User: The target is formyltetrahydrofolate deformylase from Gammaproteobacteria, possibly just one domain of it: MQHEKNHFILKISCPATSGIVAAVASCLAGNGCYIGEMAQFDDEYSGTFFMRAVFRFNDGHDGDIQQLKTGFDVVAKDFAMQWELHDTRRPMRVLFVVRCAFC

The starting design is a 76-residue minibinder: DKIIDAVKRAFKRAHKLFFSPEESEELKEAIMNLIDRVKELIKEIEKDEDLSEDEKKDLKRMLKELIKFLEFMLRD

Here is the predicted structure of the unmutated complex.
């Protein structure tokens, strides 16, 4: 039986600007990921964009998680993102936390 | 009570809750309490006599979007 908890959760925030969603989606797709759900919120008073994406690898394993982290770090730096990556197969664990240096 | 300040505080609170390192019952309760507070703010905005209709429309849209996002945060 396939558990619904065989997925990853990506949380990001950064200054609101054009192209964030496209960059995140392109990075995930380019690393063999399928995005099952995605939501975003723009705090118009602070100018901060938030996004939460639920995704999995197309082949059903996490062998490329380090490659994804490396590729996403480039995107995150381009947009000055704070981000976290969670693996739902390992209960209550955070795989990766990065804060923007100037936040 | 200034409605605009209350809206800004709700957004700031949401930002703080977004990057909690681990979801817990305390975090879930905090998110649910914020949703309830935002629903109350929407009602206060509808009754406010000093805000223009355009201002009310914008604030309600923003708060409804926040509620949807907070509800999404409660899911795995």

Where does it sit?

Model: Its first and third helices lie against the target's strands, around Lys11, Phe41, Phe50 and Arg52, and a loop carrying Glu44 and Tyr45. All structures and binding effects here come from prediction, not laboratory measurement.

User: Is binding enhanced by Phe11→Leu in the binder's first helix?

Model: Yes, it is predicted to be, and this mutant becomes the incumbent, the best design so far. Leucine keeps phenylalanine's contacts with target Phe41, Asp43 and Tyr45. Binder His15 gains a hydrogen bond to Asp43 and binder Met62 reaches Phe41, so the smaller side chain may let its neighbours settle closer.

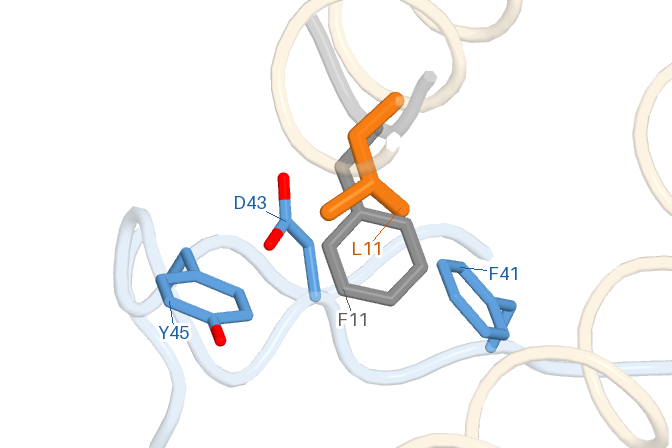
Phe11→Leu beside target Phe41, Asp43 and Tyr45, with the old side chain gray, the new orange and target residues blue. Here and below, any dashes link polar atoms that lie close in one sampled model; some don't hold up in repeat predictions, and the text doesn't count them.

User: Which way does Phe69→Asn, in the third helix, shift affinity?

Model: Downward, in the prediction. The ring lies across target Ala39, Gln40, Phe41, Phe50, Met51 and Arg52. Asparagine offers only a hydrogen bond to the Gln40 backbone, apparently poor compensation for that packing.

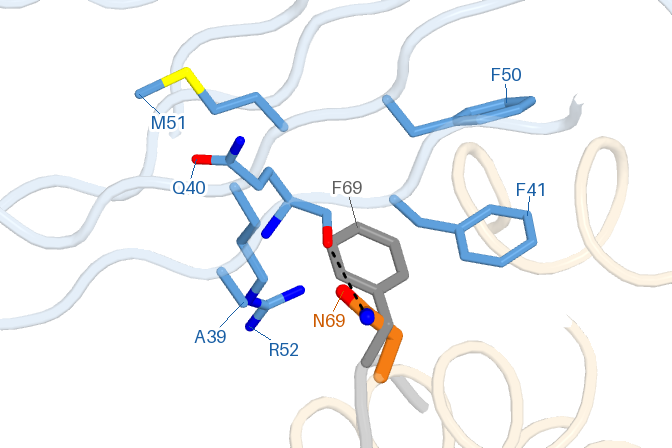
Phe69→Asn with target Ala39, Phe41 and Phe50.

User: How does Leu11→Tyr affect the favourability of binding?

Model: Predicted favourability falls sharply. Tyrosine touches the same target residues, but binder His15 and Met62 lose the contacts they gained with leucine. The ring probably crowds this spot.

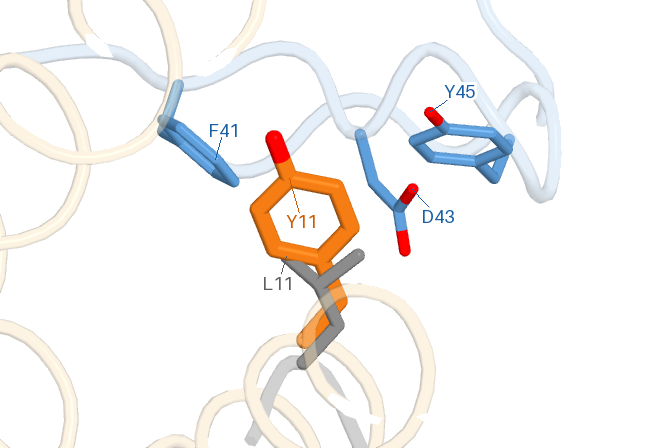
Leu11→Tyr with target Phe41, Asp43 and Tyr45.

User: Before I order His15→Ala, in the first helix, does it hurt binding?

Model: No, it is expected to help, and becomes the incumbent. Alanine gives up the hydrogen bond to target Asp43 and contact with Thr48 but still touches Phe50, while binder Asp76 gains a salt bridge to target Arg52. Alanine's compactness and preference for helices may contribute.

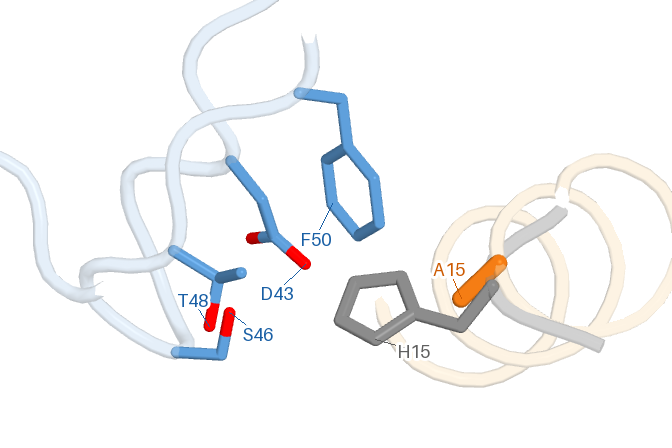
His15→Ala with target Asp43, Thr48 and Phe50.

User: Does Leu11→Asn enhance binding?

Model: No, predicted binding is diminished. Asparagine hydrogen-bonds to target Asp43 and still touches Phe41, but loses Tyr45. A nonpolar side chain seems better suited between those rings.

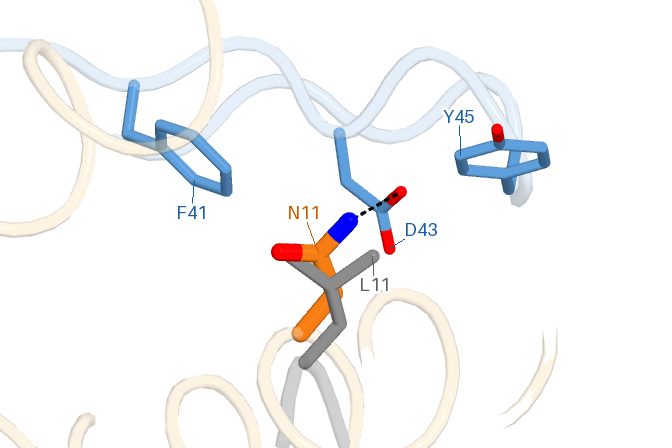
Leu11→Asn with target Phe41, Asp43 and Tyr45.

User: Where does Phe18→Trp, also in the first helix, move affinity?

Model: Steeply downward, by prediction. Tryptophan retains phenylalanine's contacts with target Lys11, Ile12, Phe50 and Met51, adding Arg52 and a hydrogen bond to the Ile12 backbone. Those gains don't explain the drop; its bulk may fit poorly.

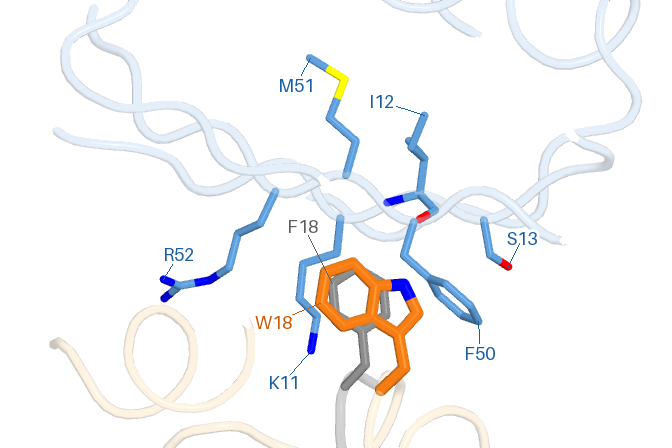
Phe18→Trp with target Lys11, Ile12, Phe50 and Arg52.

User: What does Leu59→Phe, in the third helix, do to favourability?

Model: It goes down in the model. Either side chain rests against target Tyr45, so the contacts leave the reason open.

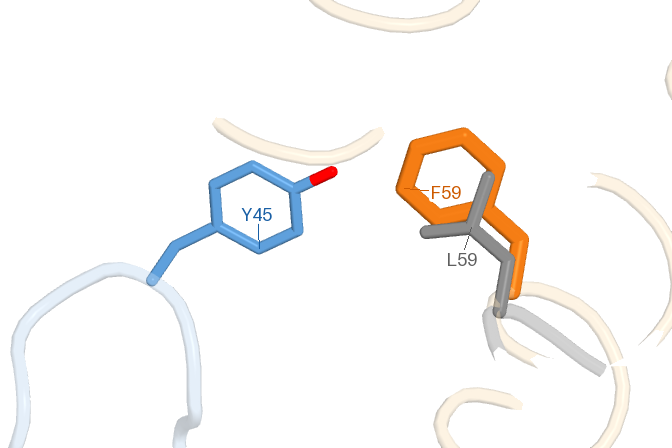
Leu59→Phe with target Tyr45.

User: Would Phe69→Ser hurt binding?

Model: Yes, binding is predicted to suffer badly. Serine trades the ring's packing for a hydrogen bond to the backbone of target Gln40. Binder Phe18 leaves target Lys11 and Ile12 for Phe41 and Arg52, perhaps drifting toward the vacancy.

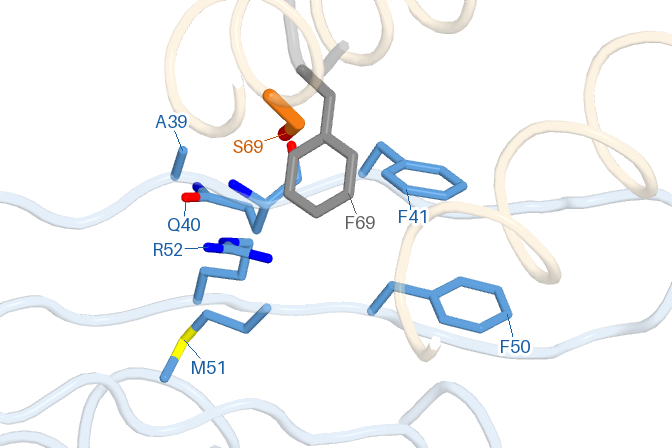
Phe69→Ser with target Gln40, Phe41 and Arg52.

User: Is binding enhanced by Arg75→Asp, at the end of the third helix?

Model: No, the prediction is essentially unaltered, so the incumbent stays. The salt bridge to target Glu37 disappears and aspartate finds no steady partner, suggesting that pairing contributes little.

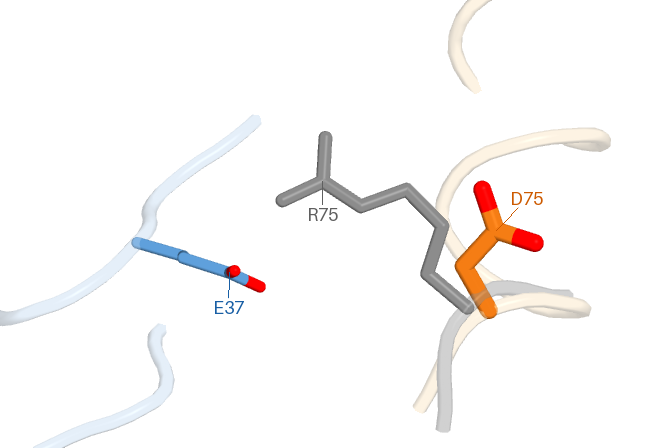
Arg75→Asp with target Glu37.

User: Which direction does affinity take with Leu11→Phe, restoring the original residue?

Model: It is predicted to drop sharply. The ring meets target Phe41, Asp43 and Tyr45 as leucine does, but binder Met62 loses Phe41. That also happens with tyrosine, supporting the crowding explanation.

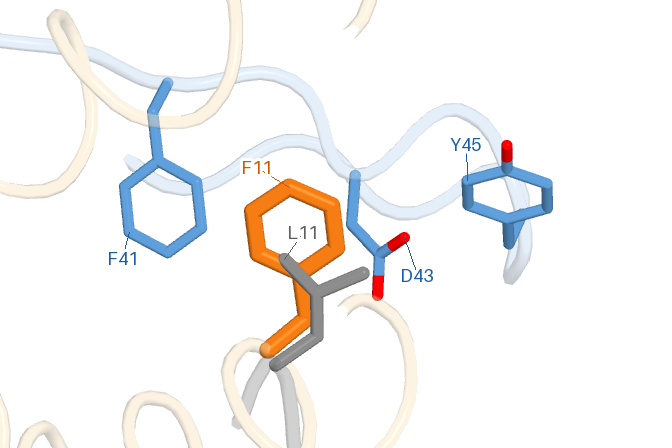
Leu11→Phe with target Phe41, Asp43 and Tyr45.

User: How is favourability affected by Phe18→His?

Model: It rises greatly in the prediction, making this the incumbent. Histidine stays against target Lys11 and Phe50, giving up packing on Ile12 and Met51 and a hydrogen bond to Lys11. It now hydrogen-bonds to the Ile12 backbone and both touches and hydrogen-bonds to Arg52. Tryptophan also bonds to Ile12, so the advantage plausibly lies in a compact polar ring that can bond to Arg52 too.

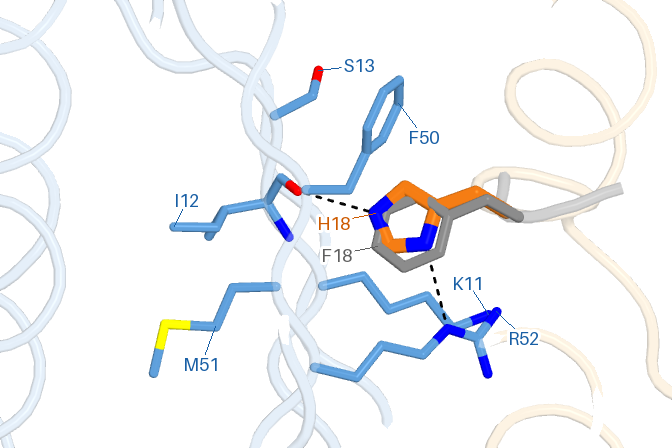
Phe18→His with target Lys11, Ile12, Phe50 and Arg52.

User: Before I order Phe69→Val, is it harmful?

Model: Yes, predicted binding suffers heavily. Valine reaches only Phe41 of the ring's target partners, and binder His18 loses a hydrogen bond to Arg52. Being nonpolar seems insufficient without reach.

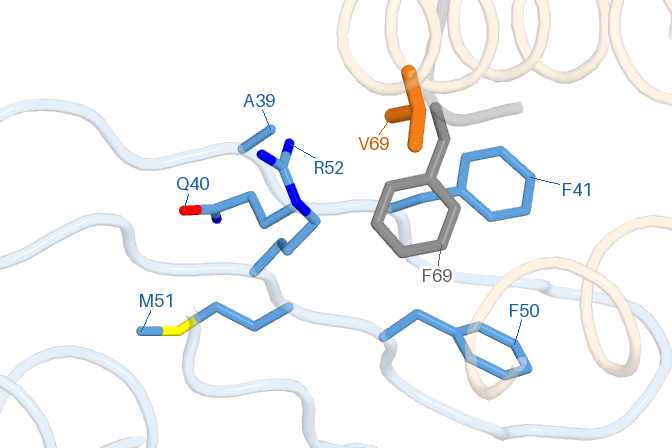
Phe69→Val with target Phe41, Phe50 and Arg52.

User: Does Phe69→Gly enhance binding?

Model: No, predicted binding is greatly diminished. The model cannot place this mutant reliably, so its contacts are uncertain. Glycine removes the ring entirely and tends to destabilise helices.

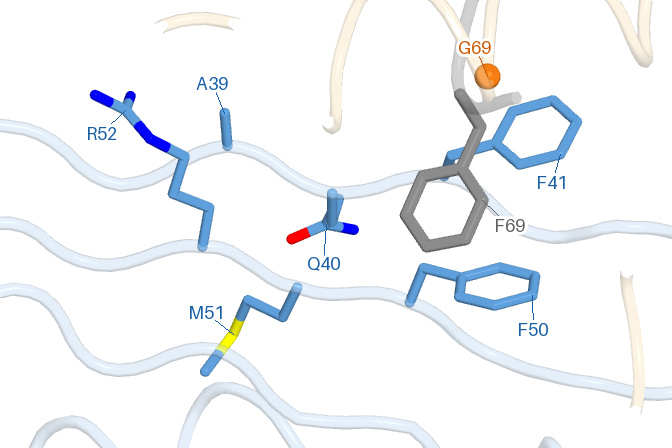
Phe69→Gly with target Ala39, Phe41 and Phe50.

User: With histidine now at binder position 18, which way does Phe69→Asn shift affinity?

Model: Far downward, the model predicts. Asparagine touches only target Phe41 and the binder shifts, its His18 losing target Lys11, its Met62 losing Phe41 and its Phe72 losing Met38. The ring appears to hold both helices in position.

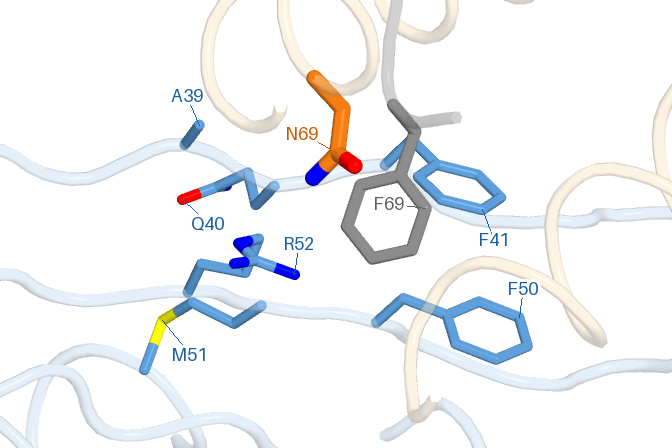
Phe69→Asn with target Phe41, Phe50 and Arg52.

User: How does favourability respond to Phe69→Tyr?

Model: Computed favourability goes down, though less than with valine or glycine. Tyrosine preserves the ring's target contacts except Met51. Its hydroxyl may be awkward to accommodate in this largely nonpolar patch.

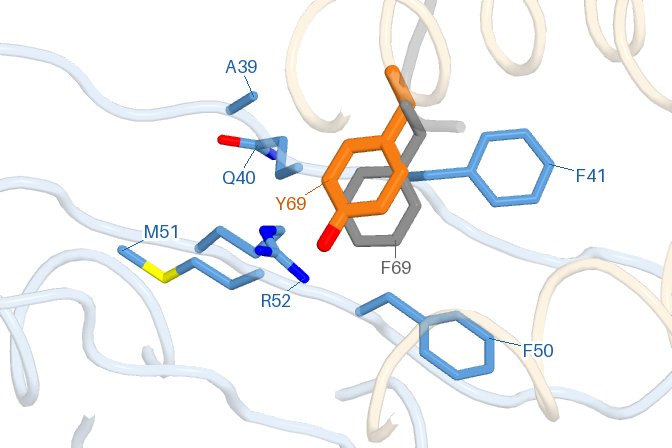
Phe69→Tyr with target Phe41, Phe50 and Met51.

User: Would Glu23→Arg, in a binder loop, hurt binding?

Model: No, it is predicted to be essentially neutral and isn't kept. Glutamate has no steady target contact. Arginine comes near the likewise positive target Arg52, apparently at little cost.

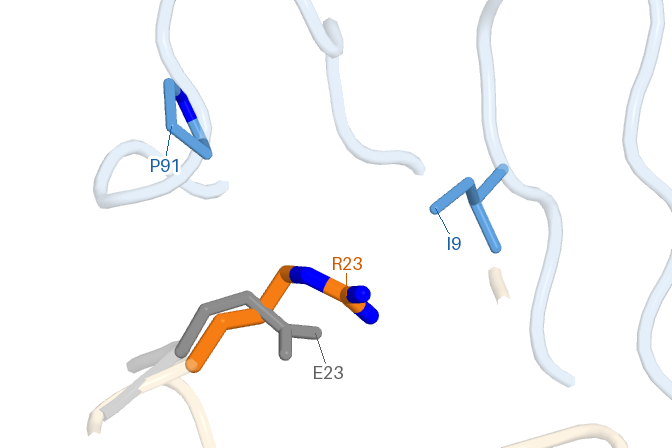
Glu23→Arg with target Ile9 and Pro91, the old binder laid onto the new pose.

User: Is binding enhanced by Arg61→Glu, in the third helix?

Model: No, expected binding is about the same, and the incumbent stands. The salt bridge to target Glu44 goes, while binder Glu23 gains one to target Lys11. These may offset each other, or both may matter little.

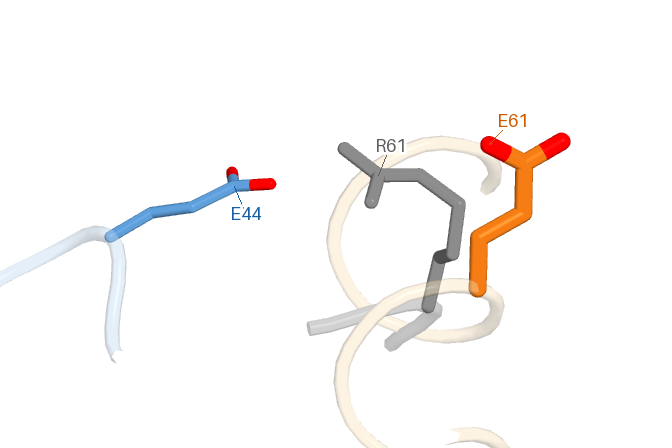
Arg61→Glu with target Glu44.

User: Which design is best overall?

Model: The one combining Phe11→Leu, His15→Ala and Phe18→His: DKIIDAVKRALKRAAKLHFSPEESEELKEAIMNLIDRVKELIKEIEKDEDLSEDEKKDLKRMLKELIKFLEFMLRD

It is predicted to bind far better than the start, with a confidently modelled interface.

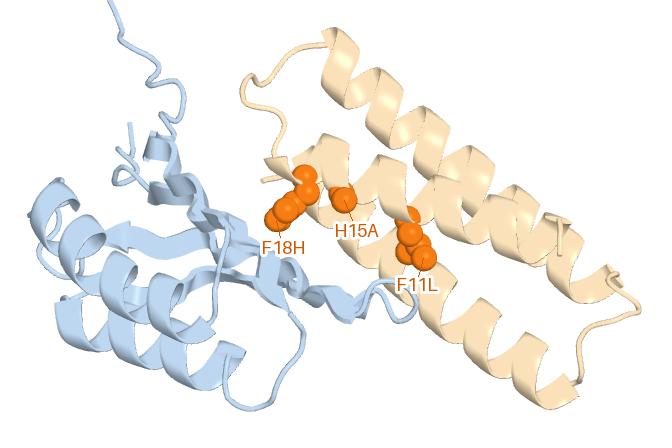
The final complex, target pale blue and binder pale orange, with side chains that differ from the start as orange spheres.

User: What does this target want from a binder?

Model: The predictions favor phenylalanine at binder position 69, spanning the strands around target Phe41 and Phe50. They favor a compact, hydrogen-bonding histidine at 18 beside target Ile12 and Arg52, leucine at 11 between target Phe41 and Tyr45, and a small alanine at 15. Binder Phe19, Met62 and Phe72 add nonpolar packing, though no mutant tests them.

The predictions argue against phenylalanine, tyrosine or asparagine at binder position 11, tryptophan at 18, phenylalanine in place of leucine at 59, and smaller or more polar residues at 69. Charge reversals at 23, 61 and 75 matter little, so close fit appears to count for more than those charges.